# Fitting an antibody to a charged helix-and-loop surface

How can an antibody cover exposed aromatic rings without stranding the charged groups beside them? That was the problem posed by this site on an aminoacyl-tRNA synthetase from Burkholderiales, where a helix bearing phenylalanine and arginines lay next to a glutamate-rich stretch of strand and loop.

Target sequence, possibly a single domain: MRMNDQEYFRSCIAKERHLAQLLGHQHIEECYESAGTLWDNAQALPQWTRDWGACGSLMTRFGITVVYGKESGQPETSFATMGSTVVHFADHPNRDRAVMFGIVREVVFLLEHGKAAKAAPETSSGLS

Starting antibody Fv: VH: EVQLVQSGAEVKKPGSSVKVSCKASGGSLRNDVFSWVRQAPGQGLEWMGVIFPKFGITDYAQKFQGRVTITADESTSTAYMELSSLRSEDTAVYYCARWGLGPGGKLFSYWGQGTLVTVSS VL: NFMLTQPHSVSESPGKTVTISCTRSSGNIGSSSVQWYQQRPGSAPTTVIYRSKYRPSGVPDRFSGSIDSSSNSASLTISGLKTEDEADYYCQSGELLRLVFVFGGGTKLTVL

Predicted starting complex, target first:
Amino acid sequence: MRMNDQEYFRSCIAKERHLAQLLGHQHIEECYESAGTLWDNAQALPQWTRDWGACGSLMTRFGITVVYGKESGQPETSFATMGSTVVHFADHPNRDRAVMFGIVREVVFLLEHGKAAKAAPETSSGLS
Amino acid sequence: EVQLVQSGAEVKKPGSSVKVSCKASGGSLRNDVFSWVRQAPGQGLEWMGVIFPKFGITDYAQKFQGRVTITADESTSTAYMELSSLRSEDTAVYYCARWGLGPGGKLFSYWGQGTLVTVSS
Amino acid sequence: NFMLTQPHSVSESPGKTVTISCTRSSGNIGSSSVQWYQQRPGSAPTTVIYRSKYRPSGVPDRFSGSIDSSSNSASLTISGLKTEDEADYYCQSGELLRLVFVFGGGTKLTVL
């Protein structure tokens, strides 16, 4: 793990905030006193990087597949992939946290690149 | 019902240390946030530090950095605050406070009854 | 880091309404939760408002909280003042990204 626990915790909250914004939440309030719960008015936002129930709902909504792998010469699985996202378990407090973080990161990627995919519908030649 | 019960009043000499306990009833402290807050006579509330037991995170106010240690023991449902190198200006009532989410996503906070620490020569 | 500034004291008559302000020195008041605590003499604090505008169970609806982005402040409003409302009131906020946990200086409410 390259980050200390405080930096890692803050990075998870930042990723959850970013996802919430991409999902359309406009008024995100941060509550330090409830372990970094994010709120949109009366609604507690799911803790996607910290709660399997919340993360699992993302997996089904976005069709996320997790594939476990190991680096060459290693006896055990050391990473997981989700589409374009790769997480290495050594960079996280444990495998559960690594996989949840990776799922959230991949969902963020899909939402951001979905916008790019809409950039220019093809027009017919000559604008008939 | 959740309650916080703190250890009794203490009289200490300058240069010594004090360790105040805060026992939570009615469940595990692992999922909640615990803070220590003090109040000198006639003064306002002053935050000292926090522990997030679930995440293993401790954070201290800069004023107390290096003198304060906050710990939690989940097996006894007890949080601790230790303040070292005591001075007369550390005379205060020391409170523990617990924050968490209750049913329906309502934020709650409960305060211990306070522990008077008197530092005198 | 930011500071929370409250008036030192306010007073008002029973049955009237009082508002206690809590002004944040930097950053956006609305980006973090603001709590309000009541402390009667000789007692531990109790929470009367959490997350800027919500009441815990058991707190009368004459206590209300609000945010004003233009003045970068939070307010505690107590209507229908009763003599038992005479206490010190503290606002409190925190900011996870900067690891800041801040109390206001406190306001003594006198009910005359």

All structures were computed rather than measured, as was every verdict on whether a mutation strengthened, weakened or maintained binding. Numbering runs sequentially along each chain. Antibody residues are marked heavy or light, and all others belong to the target. Each round was compared with the reference, meaning the best design up to that point.

## Round 1: Heavy 55 and 101

Heavy phenylalanine 55 to tyrosine was paired with heavy leucine 101 to histidine. The phenylalanine, in CDR-H2, had rested against target Phe9 and Arg50, and the leucine, in CDR-H3, against Ser34 and Trp39.

The modelled interface improved, making this variant the reference. Heavy Tyr55 kept the same partners, while heavy His101 touched only Ser34. A hydroxyl may have suited the polar surroundings of Arg50, but the contacts did not explain the gain.

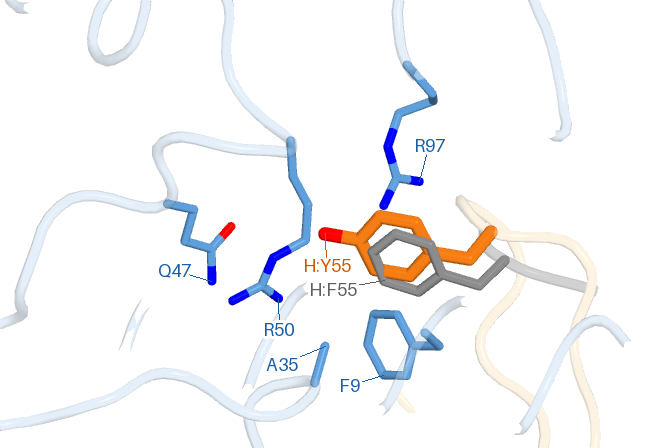
Heavy phenylalanine 55 to tyrosine near target Phe9 and Arg50, with the old side chain gray, the new one orange and target residues blue. Here and below, any dashes link polar atoms that lie close in one sampled model; the discussion ignores those that don't recur across predictions.

## Round 2: Heavy 101, light 31 and 96

This round combined heavy histidine 101 to leucine, light serine 31 to aspartate and light leucine 96 to threonine. The histidine had touched target Ser34, and the serine, in CDR-L1, had paired backbones with Glu30. The leucine, in CDR-L3, had contacted Phe9, Ile13 and Tyr32, with a backbone hydrogen bond to Glu30.

The variant was predicted to bind more tightly, and all three mutations were carried forward. Light Thr96 preserved those contacts and added a hydrogen bond to Glu30. Light Asp31 gained a backbone hydrogen bond with Arg17, and heavy Leu101 stayed on Ser34. The added polar bonds plausibly helped, though no mutation was isolated.

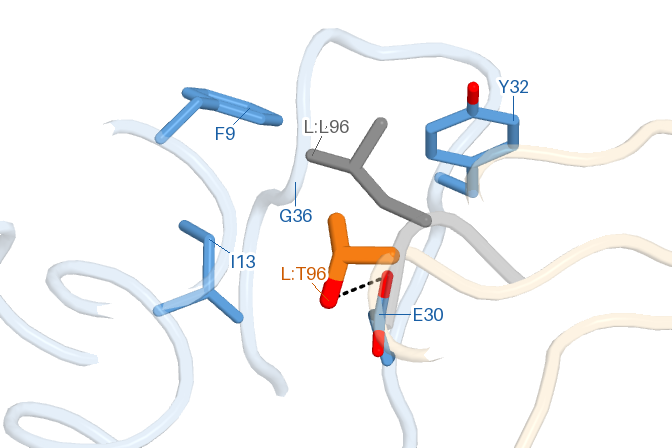
Light leucine 96 to threonine among target Phe9, Ile13, Glu30 and Tyr32.

## Round 3: Light 101

The only mutation was light phenylalanine 101 to arginine, in CDR-L3, where the ring had lain against target Tyr32 and Glu33.

It was predicted to improve binding and became part of the reference. The arginine traded that packing for a salt bridge with Glu33. Covering a carboxylate costs it contact with water, so a positive partner probably compensated better than a neutral ring had.

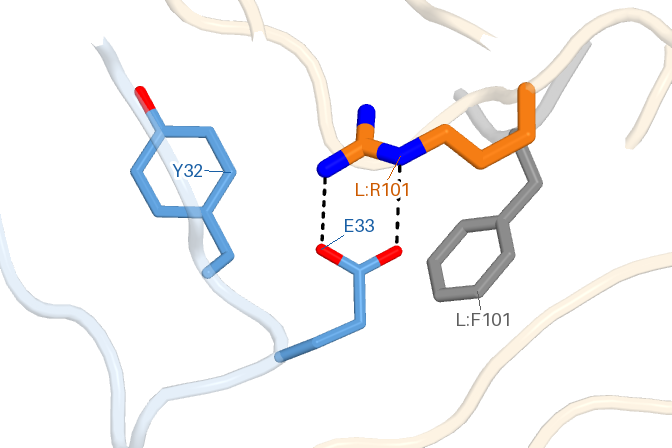
Light phenylalanine 101 to arginine beside target Tyr32 and Glu33.

## Round 4: Heavy 55 and 99

Heavy tyrosine 55 to glutamine came with heavy tryptophan 99 to asparagine. In the current reference, the tyrosine touched target Phe9 and Arg50 and also hydrogen-bonded to the latter. The tryptophan, in CDR-H3, covered Glu33.

The modelled interface deteriorated, so the reference stood. Heavy Gln55 reached Phe9 but lost Arg50, while heavy Asn99 still met Glu33. Small amides probably could not replace broad aromatic surfaces, although either position could have been responsible.

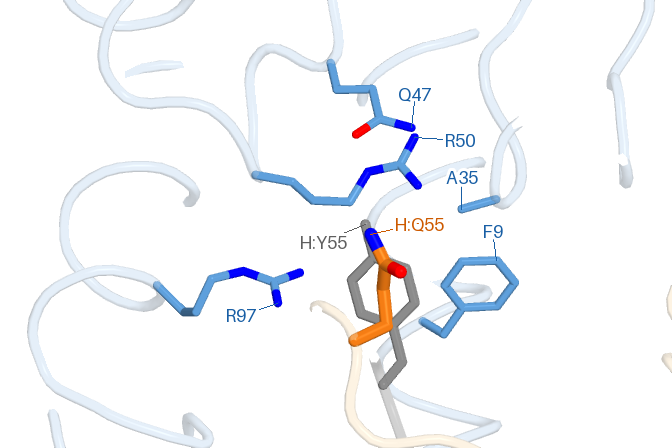
Heavy tyrosine 55 to glutamine near target Phe9, Gln47 and Arg50.

## Round 5: Heavy 55, 101 and 105

The heavy chain received tyrosine 55 to leucine, leucine 101 to glutamine and glycine 105 to serine. The tyrosine had engaged target Phe9 and Arg50, the leucine had contacted Ser34 and Ala35, and the glycine had grazed Trp39.

This variant was predicted to bind much more weakly and was dropped. Heavy Leu55 lost Arg50, and heavy Gln101 only skimmed Ser34, Thr37 and Trp39. Heavy Ser105 settled against Trp39, which apparently did not offset the looser fit at the other positions.

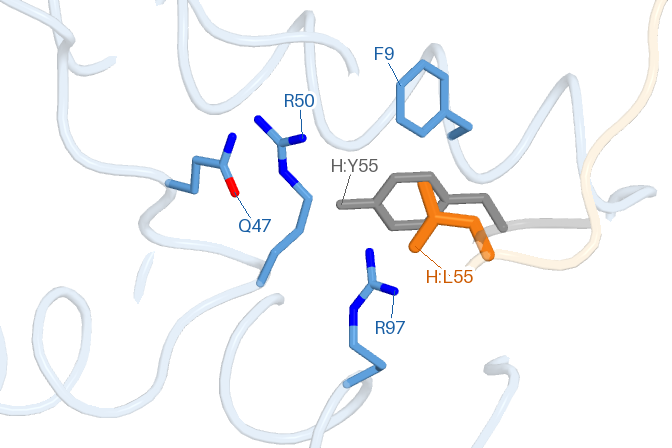
Heavy tyrosine 55 to leucine with target Phe9 and Arg50.

## Round 6: Heavy 99

Heavy tryptophan 99 to tyrosine changed the ring covering target Glu33.

Predicted binding was essentially unchanged, and the tryptophan stayed. The tyrosine also lay against Glu33, suggesting that a smaller aromatic could do the same job.

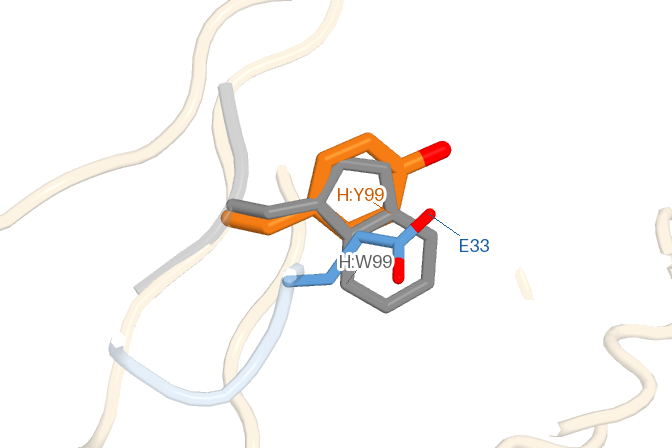
Heavy tryptophan 99 to tyrosine next to target Glu33.

## Round 7: Heavy 56, light 98 and 99

Heavy glycine 56 to arginine accompanied light arginine 98 to methionine and light leucine 99 to methionine. The glycine had brushed target Asp5, the light-chain arginine had pressed against the similarly charged Arg10, and the leucine had touched Tyr32.

The modelled interface held roughly level, and none was kept. Heavy Arg56 lay against Asp5 without a salt bridge, while the methionines retained Arg10 and Tyr32. Removing the like-charge pairing brought no evident net benefit, perhaps because water already screened it.

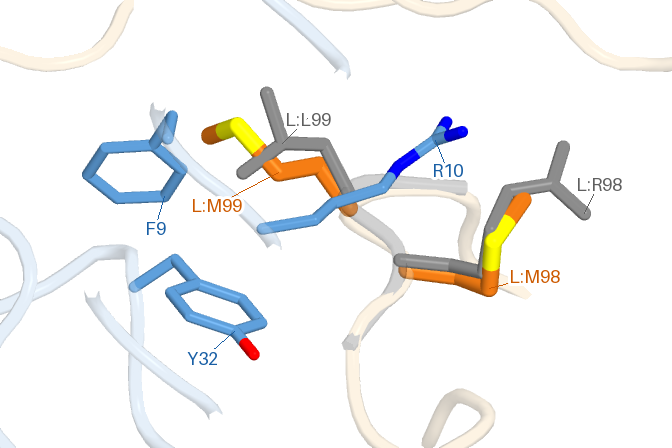
Light arginine 98 to methionine and light leucine 99 to methionine near target Arg10 and Tyr32.

## Round 8: Heavy 101, light 33 and 51

Heavy leucine 101 to glutamine was joined by light serine 33 to asparagine and light arginine 51 to isoleucine. The leucine had touched target Ser34 and Ala35. The serine had fitted against Glu29 and Cys31 while pairing backbones with Glu30. The arginine, in CDR-L2, had formed a salt bridge with Glu29, contacted Cys31 and Trp39, and hydrogen-bonded to the Asn41 backbone.

Together they were predicted to impair binding severely, and the reference remained. The antibody could not be placed reliably, so its new contacts were unknown. Isoleucine could not have supplied the salt bridge, a plausible cause, but the other mutations may have contributed.

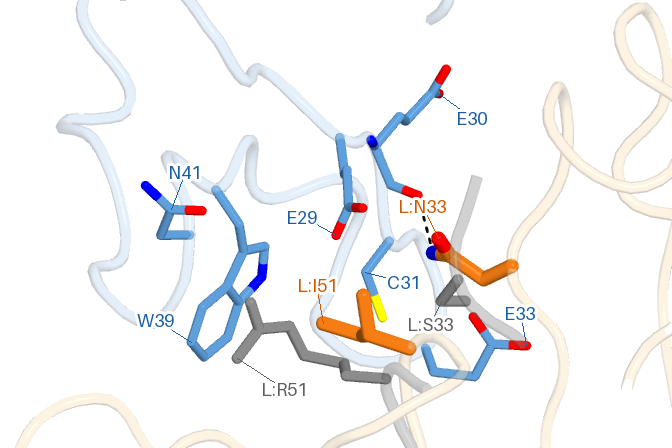
Light arginine 51 to isoleucine and light serine 33 to asparagine with target Glu29, Glu30, Trp39 and Asn41.

## Round 9: Heavy 55 and 58

Heavy tyrosine 55 to phenylalanine was tested with heavy threonine 58 to serine. The tyrosine had touched target Phe9 and hydrogen-bonded to Arg50, and the threonine had made a backbone hydrogen bond with Gln6.

The modelled interface deteriorated sharply, and both were discarded. Heavy Phe55 kept its packing but lost the Arg50 hydrogen bond. Heavy Ser58 retained its bond, although neighbouring CDR-H2 contacts shifted. Read alongside round 1, this suggested that the tyrosine hydroxyl mattered, without excluding a role for the threonine's methyl group.

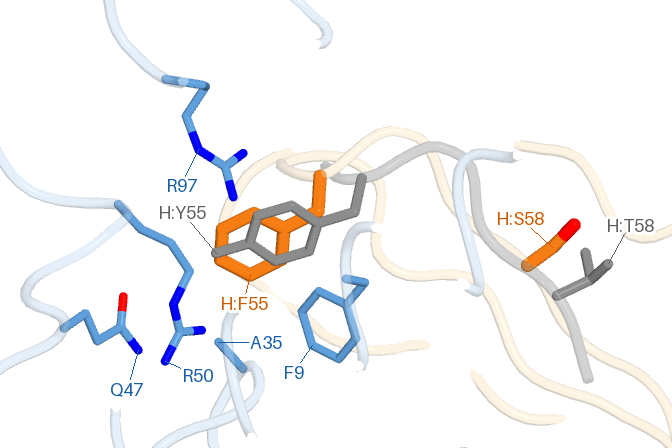
Heavy tyrosine 55 to phenylalanine and heavy threonine 58 to serine, shown with target Phe9 and Arg50.

## Round 10: Heavy 52

Heavy phenylalanine 52 to asparagine replaced a CDR-H2 ring that had spanned target Phe9, Ala35 and Gly36.

The variant was predicted to bind more weakly and was set aside. The asparagine scarcely reached Ala35. Losing nonpolar contact across the helix and loop probably outweighed the new hydrogen bonds from light Ser33 and light Gln35 to target Glu33.

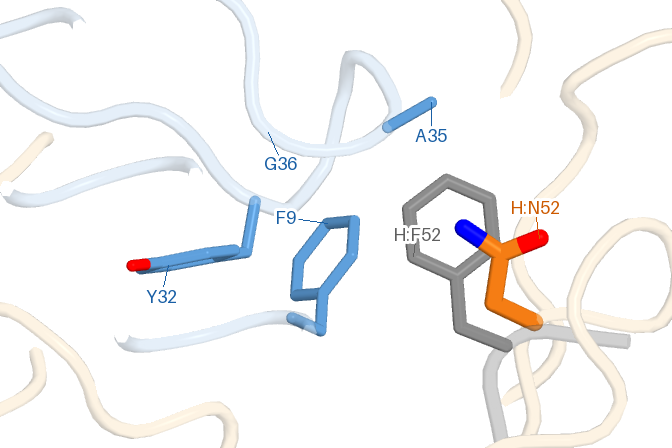
Heavy phenylalanine 52 to asparagine among target Phe9, Ala35 and Gly36.

## Round 11: Heavy 59

Heavy aspartate 59 to glutamate lengthened a side chain that had hydrogen-bonded to target Gln6 and formed a salt bridge with Arg10.

Little changed in predicted binding, so the aspartate remained. Glutamate kept the salt bridge and gave up Gln6, suggesting that this hydrogen bond was dispensable.

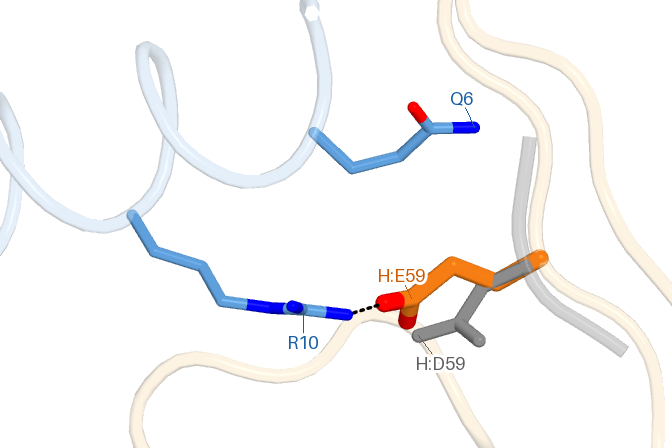
Heavy aspartate 59 to glutamate beside target Gln6 and Arg10.

## Round 12: Heavy 100 and light 32

Heavy glycine 100 to proline was combined with light serine 32 to threonine. Both original residues had made only glancing contact, the glycine with target Glu33 and the serine with Glu29 and Glu30.

The pair was predicted to impair binding and was not retained. The proline had no consistent target contact, the threonine remained marginal, and hydrogen bonds to Gln6 and Arg10 disappeared elsewhere. Proline may have constrained CDR-H3 unfavorably, but the local contacts offered little explanation.

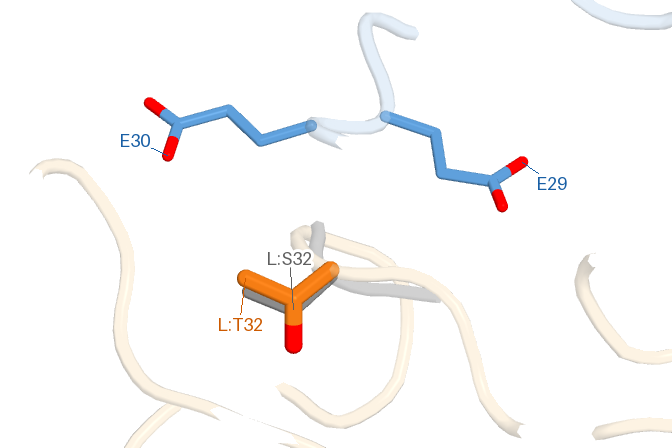
Light serine 32 to threonine near target Glu29 and Glu30.

## Round 13: Heavy 57 and light 98

The mutations were heavy isoleucine 57 to leucine and light arginine 98 to serine. The isoleucine had lain along target Asp5, Gln6 and Phe9, and the arginine against Arg10.

The variant was predicted to bind about as tightly as the reference, which was retained. Heavy Leu57 covered the same helical patch, while light Ser98 left Arg10 and grazed Tyr32. As in round 7, the neighbouring positive charges seemed to have cost little.

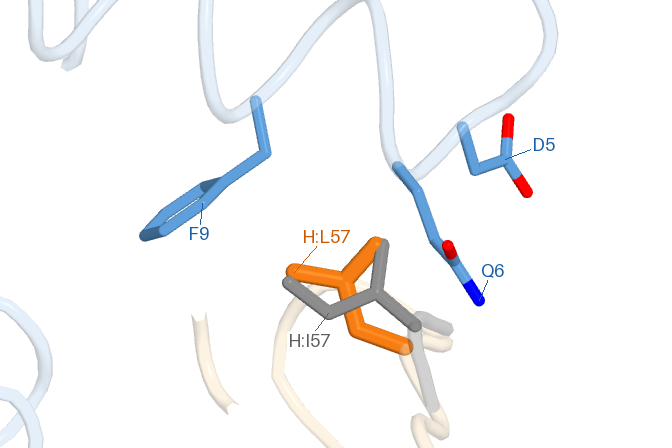
Heavy isoleucine 57 to leucine alongside target Asp5, Gln6 and Phe9.

## Round 14: Heavy 52, light 97 and 99

Heavy phenylalanine 52 to asparagine was tried with light leucine 97 to tyrosine and light leucine 99 to isoleucine. The phenylalanine had contacted target Phe9, Ala35 and Gly36. Light Leu97 had nestled against Ile13 and Ala14, with backbone hydrogen bonds to Arg10, Glu30 and Tyr32, and light Leu99 had touched Tyr32.

The modelled interface deteriorated greatly, and the reference stood. Heavy Asn52 and light Tyr97 made only faint contacts, and the latter lost the backbone bonds, while light Ile99 kept Tyr32. The drop exceeded that in round 10, possibly because the bulky tyrosine displaced CDR-L3.

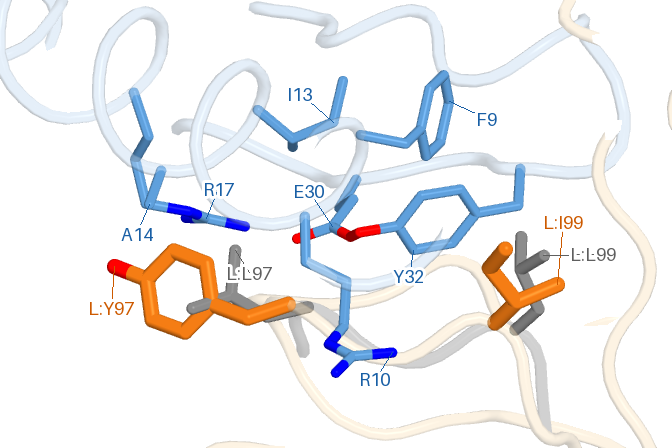
Light leucine 97 to tyrosine and light leucine 99 to isoleucine near target Arg10, Ile13, Glu30 and Tyr32.

## Round 15: Heavy 107

Heavy leucine 107 to tyrosine altered a CDR-H3 residue that had rested on target Glu33 and Ser34.

This mutation alone was predicted to impair binding greatly, and it was rejected. The tyrosine kept the same partners, while light Leu97 lost its backbone bond with Arg10. Crowding was a possible cause, though the contacts did not account for so large an effect.

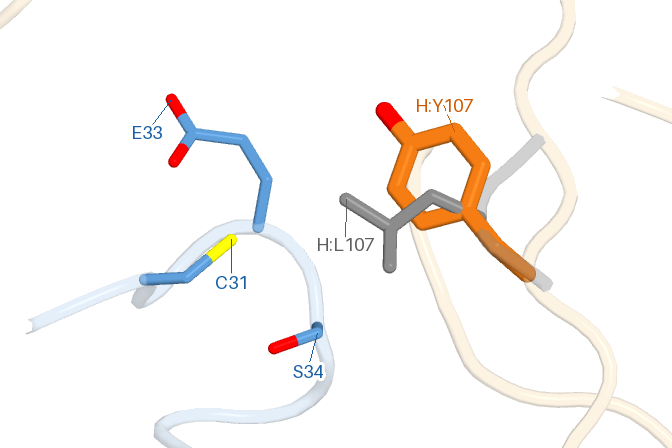
Heavy leucine 107 to tyrosine beside target Cys31, Glu33 and Ser34.

## What the predictions favored

The best design was the round 3 variant, which had a confidently modelled interface and was predicted to bind far more tightly than the start. It carried heavy Tyr55 with light Asp31, light Thr96 and light Arg101.

Its sequence: VH: EVQLVQSGAEVKKPGSSVKVSCKASGGSLRNDVFSWVRQAPGQGLEWMGVIFPKYGITDYAQKFQGRVTITADESTSTAYMELSSLRSEDTAVYYCARWGLGPGGKLFSYWGQGTLVTVSS VL: NFMLTQPHSVSESPGKTVTISCTRSSGNIGDSSVQWYQQRPGSAPTTVIYRSKYRPSGVPDRFSGSIDSSSNSASLTISGLKTEDEADYYCQSGETLRLVRVFGGGTKLTVL

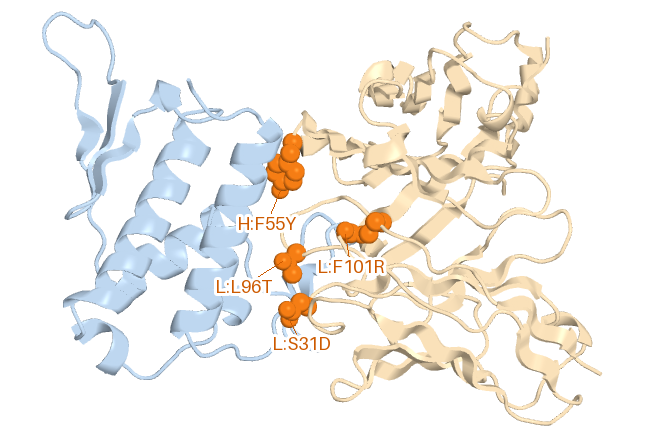
The whole final complex, with the target pale blue, the antibody pale orange and side chains differing from the start as orange spheres.

Along the target's acidic stretch, the predictions favored positive partners and backbone pairing. Light Arg101 opposite Glu33 was the only gain traced to a single mutation. Grouped changes supported light Arg51 opposite Glu29, and small polar residues at light 31, 33 and 96 around Glu30.

Around target Phe9, they favored aromatic rings: phenylalanine at heavy 52 and, on evidence from combined mutations, tyrosine at heavy 55, which also hydrogen-bonded to Arg50. Leucine suited heavy 107 and apparently heavy 101 and light 97. There was latitude for either acid at heavy 59, tryptophan or tyrosine at heavy 99, isoleucine or leucine at heavy 57, and varied side chains at light 98.

The predictions argued against a small amide at heavy 52 and a bulky tyrosine at heavy 107. With less certainty about individual causes, they also disfavored replacing heavy Tyr55 or light Arg51, and placing proline at heavy 100, glutamine at heavy 101 or tyrosine at light 97.